# A nanobody against a tetratricopeptide repeat protein

How does a binder grip a surface where oily patches lie among acidic side chains? It must cover the hydrocarbon without stripping water from charges it cannot pair. Our target, a tetratricopeptide repeat protein from an Acidobacteriota bacterium, posed this problem across its helices and loops.

The target: MSHEKHYEKGMEHFAEDQLELAIEELKQALEANPEFGDALHALTMCYYHHGDLDQALEYGKRFRDQEPSNPLAYTSLSMIYNAKGMVPEAEEMGAKAKSAEQSDGSEH

The starting nanobody: QVQLVESGGGLVQAGDSLRLSCAASGRTSSLGIMAWFRQAPGKEREFVAAINWYSGGTYYADSVRGRFTISKDNAKNTVNLRMNSLKSEDTAIYYCAAGFLFSWDERYSVEGYRYWGQGTQVTVSS

Folding the sequences together gives this model.
């Protein structure tokens, strides 16, 4: 069982603009490890770029729940809410992303 | 597929300033991060600076913090590195890099970056 191999294949597909194949591989990564935050984030971004904003939002919320201190969880949700025209929600997530980046403390 | 082209390298004196630019073309809408790395002779490629394309957040290696500034121009799909107070230790080939920013932990490592430019030489003489 290799959720990391599925994730790597998904990233290769994403780099080739093969979003549907990337989504398939990332879902298999999550079947093998449902708490795989990198796969949750990557799947969120795949759906966002594919234009399936409802699915992007679903996986984006799962990513945030799994990694509530990761700035990318809030950046992703802010982008999705903006694309859906949900400005107050997007602004709230943008503020949370900024706070999470600042509390990280480490630059390099 | 994304292509990156650096410009602005050259020979300068210690204490001088220099500005590098990197133009991105191709499938740029999915890029999440752009960075500069550098490689001195006989050394491995090392991180210099990065900018989060989504948030505008910037990150610097300790050796350049306070002297270098990374910035972006969304209209031109370019990232710039202004290098002030240059030292002989800054002599290197400087590479532009771009990635997707899927993993927060890989902002500082070559593994976080899918696309690379050809490099531009910066030489700082005393």
């Amino acid at each position: 069982m290799s959720h990391e191999k599925h994730y790597e294949k998904g990233m290769e597909h994403f780099a080739e603009d093969q979003l549907e194949l990337a989504i398939e591989e990332l879902k298999q990564a999550l079947e093998a490890n449902p708490e795989f935050g990198d796969a949750l984030h990557a799947l969120t971004m795949c759906y966002y770029h594919h234009g399936d904003l409802d699915q992007a939002l679903e996986y984006g919320k799962r990513f945030r729940d799994q990694e509530p201190s990761n700035p990318l969880a809030y950046t992703s949700l802010s982008m999705i809410y903006n694309a859906k025209g949900m400005v107050p929600e997007a602004e709230e997530m943008g503020a949370k992303a900024k706070s999470a980046e600042q509390s990280d403390g480490s630059e390099h | 597929q994304v292509q990156l082209v650096e410009s602005g390298g050259g020979l300068v004196q210690a204490g001088d300033s220099l500005r590098l630019s990197c133009a991105a073309s191709g499938r740029t809408s999915s890029l999440g991060i752009m960075a500069w790395f550098r490689q001195a002779p006989g050394k491995e490629r090392e991180f210099v600076a990065a900018i989060n394309w989504y948030s505008g957040g910037t990150y610097y290696a300790d050796s350049v913090r306070g002297r270098f500034t990374i910035s972006k121009d969304n209209a031109k799909n370019t990232v710039n590195l202004r290098m002030n107070s240059l030292k002989s230790e800054d002599t290197a080939i400087y590479y532009c890099a771009a990635g997707f920013l899927f993993s927060w932990d890989e902002r500082y490592s070559v593994e976080g970056y899918r696309y690379w430019g050809q490099g531009t030489q910066v030489t700082v003489s005393s």

All structures and outcomes here were computed, so every statement about binding is a prediction. Numbering runs sequentially along each chain, without an antibody scheme. In each round, a script made substitutions in the best binder so far, the template.

## The CDR1 edge

We began with S30V, and the binder was predicted to interact more weakly than the template. Serine had rested against target F14 and H49. Valine kept H49 but traded F14 for Y48, and binder F102 and Y115 lost hydrogen bonds, suggesting a wider shift in fit.

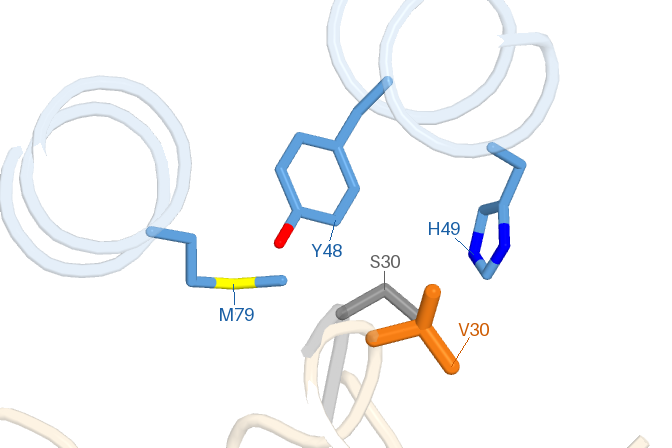
S30V near target Y48, H49 and M79, with the old binder overlaid on the new pose (old side chain gray, new orange, target residues blue). These views use one predicted model apiece and draw its polar contacts as dashes; the text counts only contacts that most of the models share.

With S30K, predicted affinity increased, and this became the template. Lysine kept serine's contacts, added a hydrogen bond to the backbone of target F14 and formed a salt bridge with target D17. Its long stem and charged tip plausibly suited a ring lying beside an acid.

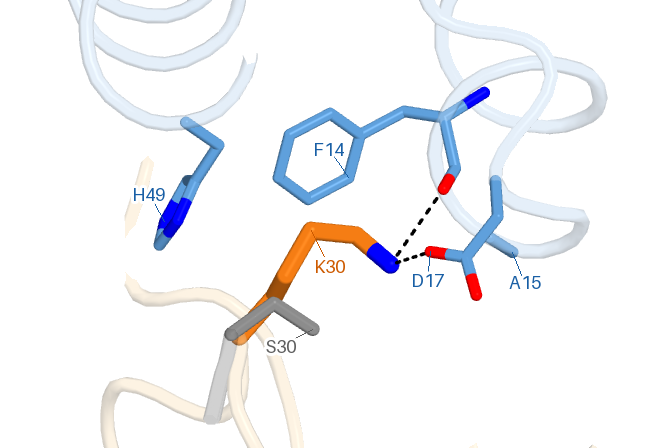
S30K with target F14, A15, D17 and H49.

## CDR3 and the target's tail

Y108G+R114H likely disfavored complex formation. Glycine gave up tyrosine's contact with target H108, while histidine touched target A15 as arginine had. A looser loop or a lost positive charge could have been responsible.

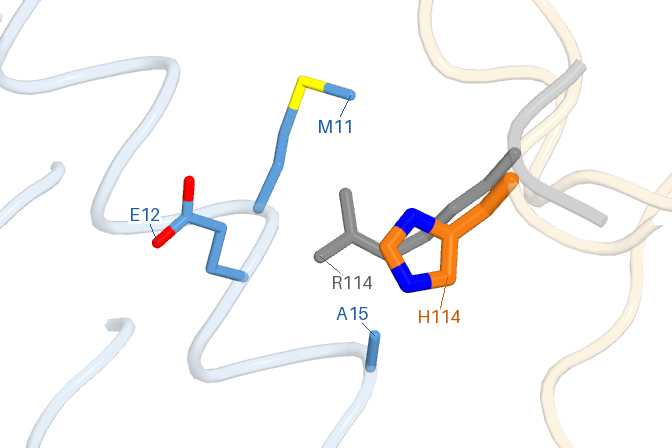
R114H with target M11, E12 and A15.

On the next prediction, W104Y+Y108F made binding stronger, and both were carried forward. Tyrosine 104 stayed against target P71 and L72 but lacked tryptophan's contacts with target E101 and D104, although later models restored the D104 hydrogen bond. Phenylalanine 108 let go of target H108. These losses did not explain the gain.

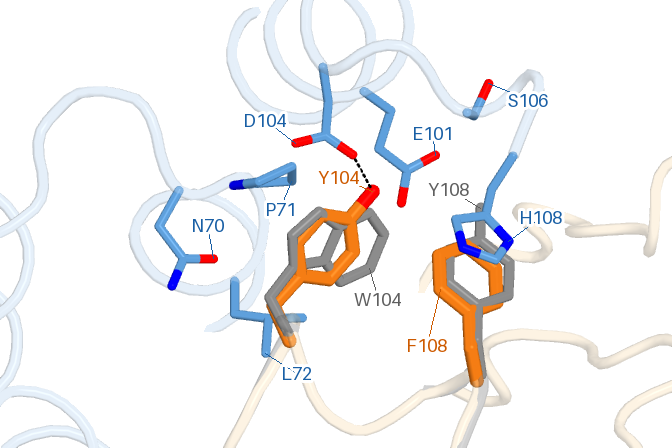
W104Y+Y108F with target P71, L72, E101, D104 and H108.

## CDR2 and its CDR3 neighbors

Carrying N52F+G57S, the binder formed a stronger modeled interaction, and the pair joined the template. Like the asparagine before it, phenylalanine only grazed the target. Serine 57 offered a hydroxyl that glycine lacked and hydrogen-bonded to target E101, a plausible contribution that was never tested alone.

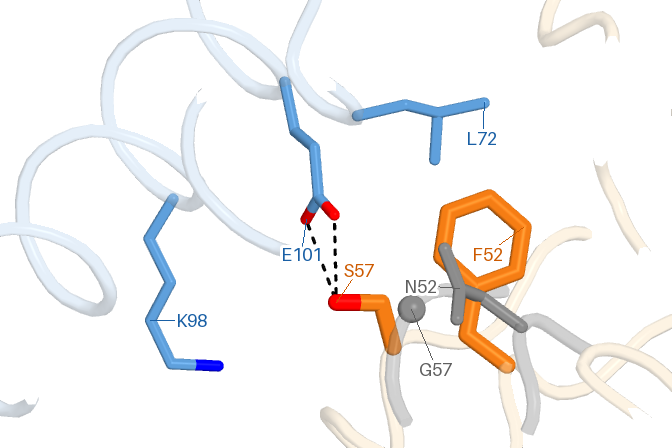
N52F+G57S with target L72, K98 and E101.

After S55G+L101Q, computed affinity decreased. Serine 55 had only brushed target E101, and glycine made no lasting contact. Leucine 101 had nestled against target L72, which glutamine scarcely reached. A polar amide may have been a poor partner for that hydrocarbon.

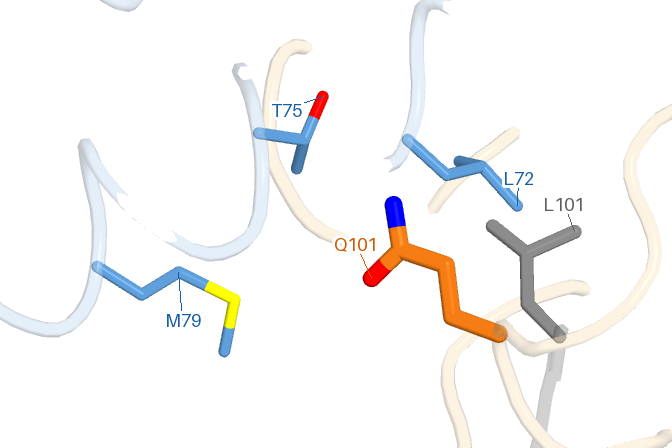
L101Q with target L72, T75 and M79.

## Around the target's F14

K30H+Y115L was predicted to disfavor complex formation strongly, and no reliable pose emerged. Tyrosine 115 had only skimmed target A15, whereas lysine 30 had paired with target D17. Histidine, shorter and mostly neutral, would replace it poorly, though either substitution could have mattered.

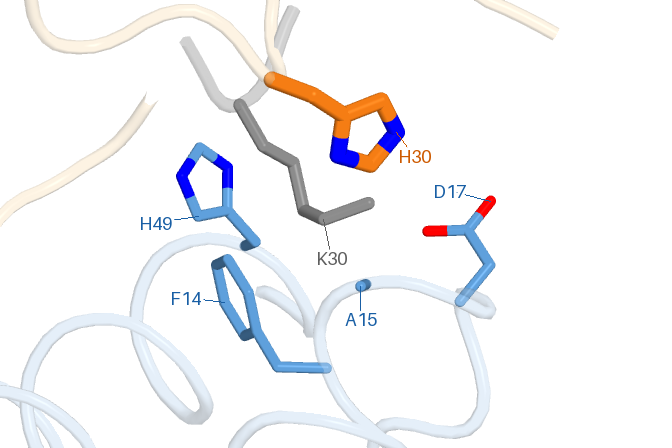
K30H, overlaid on the earlier design's pose, with target F14, A15, D17 and H49.

By the model's account, K30V+F102I made binding far weaker, again without a trustworthy pose. It removed both the lysine's charge and a ring seated among target M11, F14, H41, A42 and M45. Branched isoleucine might have filled that pocket badly, but valine 30 had already fared poorly alone.

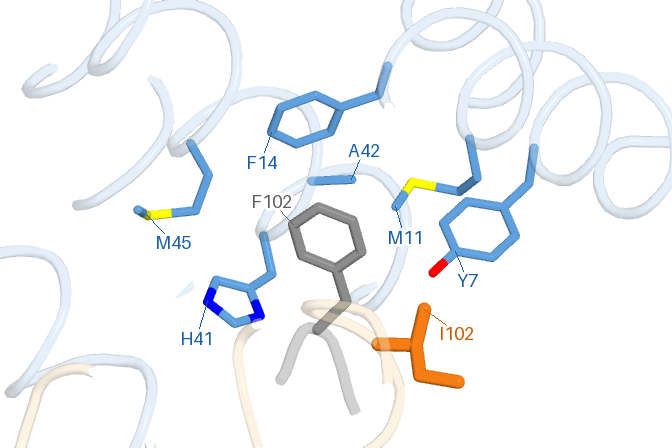
F102I with target Y7, M11, F14, H41, A42 and M45.

## CDR2 and the far side of the site

With Y54L+S103A, the predicted interaction was much weaker than the template's. Tyrosine 54 had lain against target T75 and M79 and hydrogen-bonded to N82; leucine retained only M79. Alanine 103 lost serine's faint contacts with target D38 and L72. The cost could not be assigned to either alone.

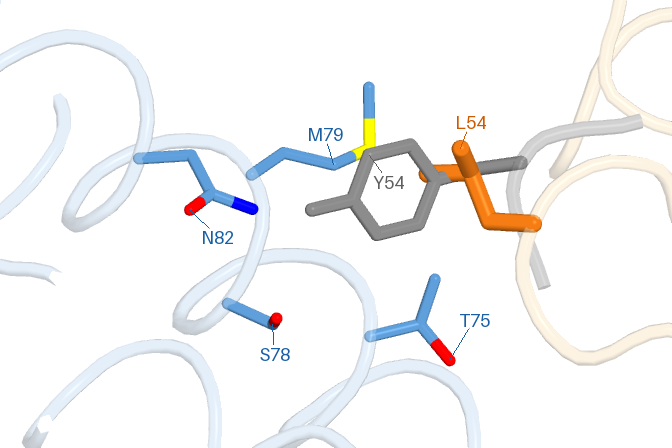
Y54L with target T75, S78, M79 and N82.

Following Y59M, expected affinity held, and the template stayed. Methionine lost tyrosine's contact with target S106. Elsewhere, binder S57 and S103 gained hydrogen bonds while Y104 lost its own, so the ring at 59 appeared dispensable.

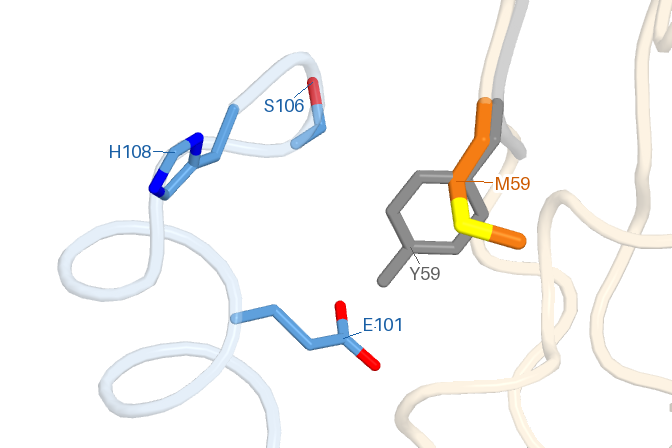
Y59M with target E101, S106 and H108.

F52L likely left complex formation about unchanged and was not adopted. Phenylalanine had grazed target L72 and E101, and leucine grazed only E101. This position apparently did not need an aromatic ring.

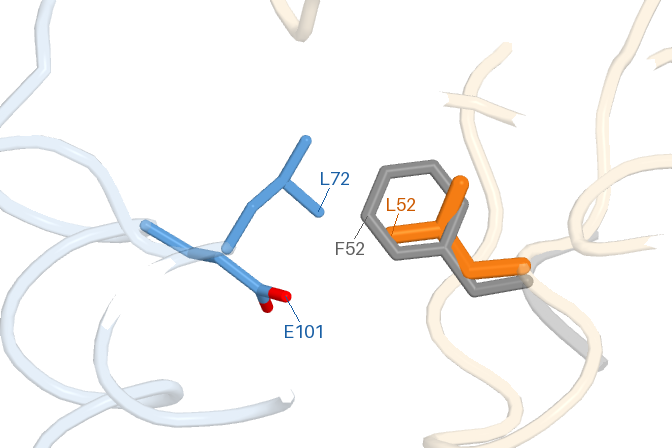
F52L with target L72 and E101.

## Along CDR3

On this prediction, V110A made binding essentially no different, so valine stayed. Neither side chain had a lasting contact with the target, which probably explained the tolerance.

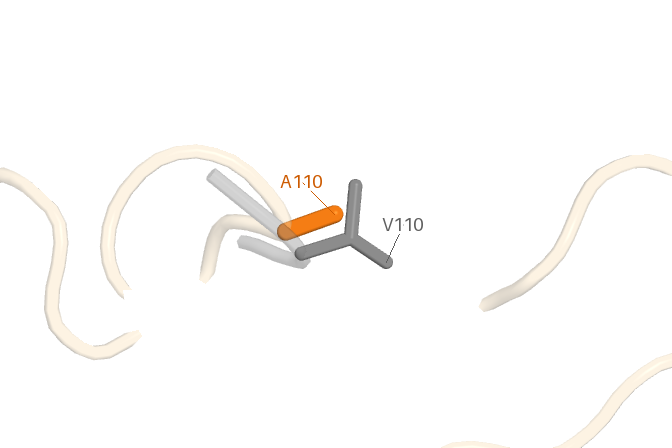
V110A, with no target residue near enough to draw.

Carrying R107N, the binder was modeled as binding far more weakly. Arginine had formed a salt bridge with target D104 and a hydrogen bond with S106. Short, neutral asparagine made neither, and binder Y54 also lost its bond to target N82. Reach and charge both seemed important.

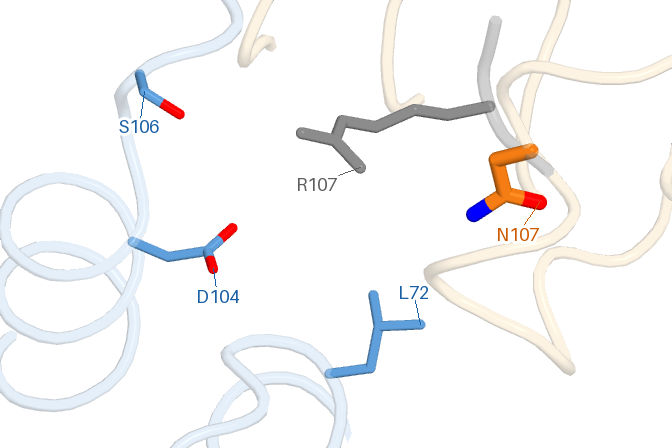
R107N with target L72, D104 and S106.

As a result of F100Q, predicted affinity fell sharply. Phenylalanine had covered target F14 and A15; glutamine touched only F14, and binder K30 and Y54 lost hydrogen bonds. The ring may have both buried this nonpolar patch and steadied the pose.

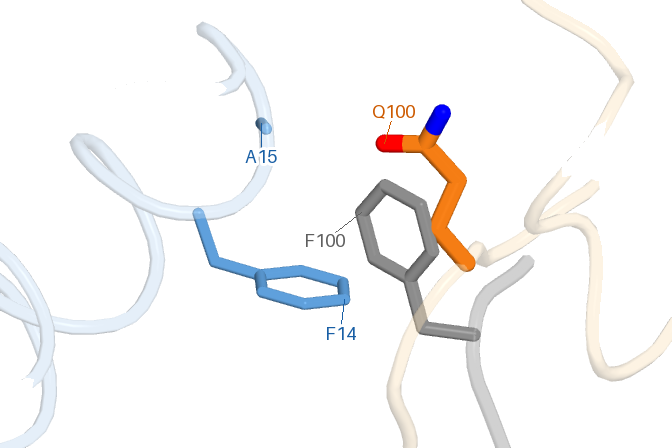
F100Q with target F14 and A15.

## The central helices

Y54F+Y59L likely left complex formation much as it was, and the template was kept. Leucine 59 lost target S106. Phenylalanine 54 held target M79 but lost T75 and N82, just as leucine had. Those lost contacts were therefore a poor explanation for the Y54L+S103A result, which may have reflected the missing ring or the change at 103.

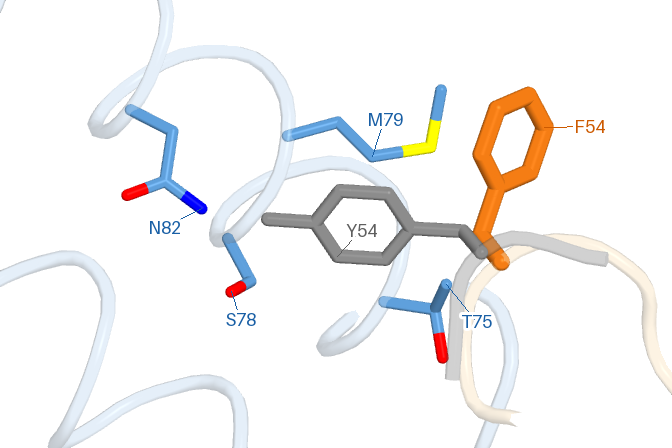
Y54F with target T75, S78, M79 and N82.

In the model, L101M made binding weaker. Methionine touched target L72 just as leucine had, so the contacts gave no explanation. Since the glutamine variant also fell behind, leucine's compact, branched shape may have mattered.

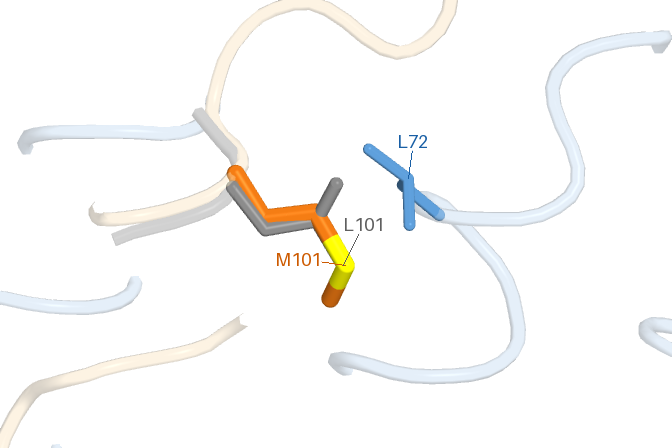
L101M with target L72.

## CDR1 with CDR3

Bearing R27G+F102Y, the binder had a far weaker predicted interaction. Glycine abandoned arginine's salt bridge with target D17. Tyrosine 102 kept only target M11 from phenylalanine's pocket and lost the backbone hydrogen bond to H41. Its hydroxyl may not have fitted, although the missing charge could also account for the drop.

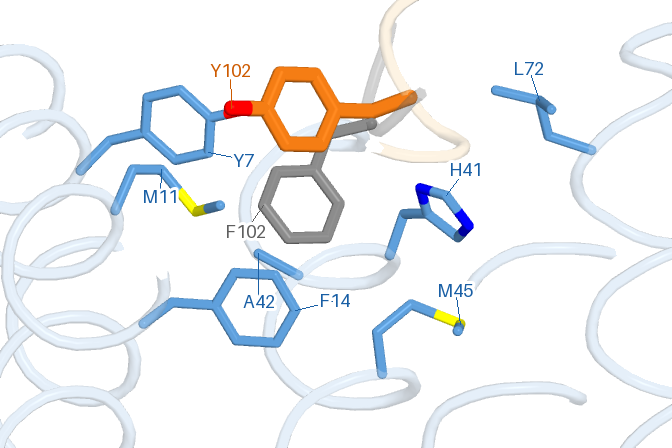
F102Y with target Y7, M11, F14, H41, A42, M45 and L72.

With K30W+Y104S, computed affinity decreased steeply, and the pose was too uncertain to read. Tryptophan could not supply lysine's charge to target D17, and serine lacked the ring that had covered target P71 and L72. Either loss might have sufficed.

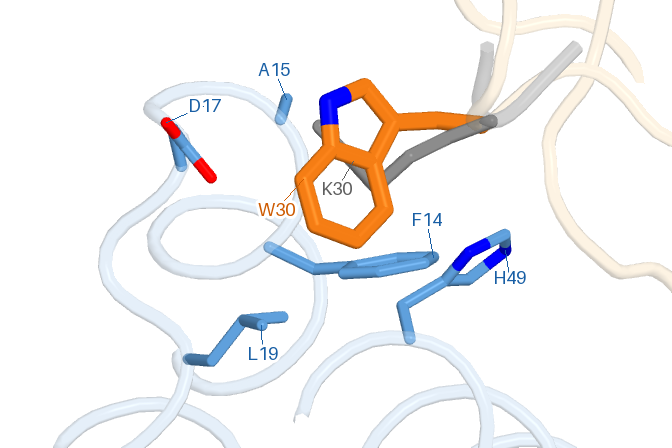
K30W with target F14, A15, D17, L19 and H49.

## What this target wants

The best design came from round five and carried S30K+N52F+G57S+W104Y+Y108F. It was predicted to bind far better than the starting nanobody, with a confidently modeled interface.

Its sequence: QVQLVESGGGLVQAGDSLRLSCAASGRTSKLGIMAWFRQAPGKEREFVAAIFWYSGSTYYADSVRGRFTISKDNAKNTVNLRMNSLKSEDTAIYYCAAGFLFSYDERFSVEGYRYWGQGTQVTVSS

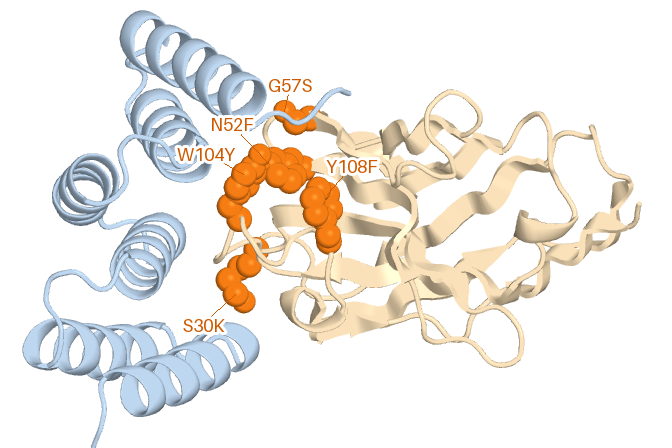
The final complex, with the target pale blue, the binder pale orange and the substituted side chains as orange spheres.

The predictions favored a nonpolar center flanked by positive charges. Single substitutions gave the clearest evidence: the binder did best with phenylalanine at 100 over target F14 and A15, leucine at 101 against target L72, lysine at 30 reaching target D17, and arginine at 107 reaching target D104.

Paired substitutions gave less certain support for phenylalanine at 102 in the target's M11 and M45 pocket, an aromatic ring at 54 over target M79, and tyrosine at 104 against target P71 and L72. The same caution applied to binder R27, S57 and R114, which met target D17, E101 and E12, respectively.

Binder positions 52, 59 and 110 tolerated the nonpolar replacements tried. The predictions argued against shortening or neutralizing the side chains that reached the target's acids, putting polar groups into the nonpolar center, or assuming that one oily side chain could always stand in for another.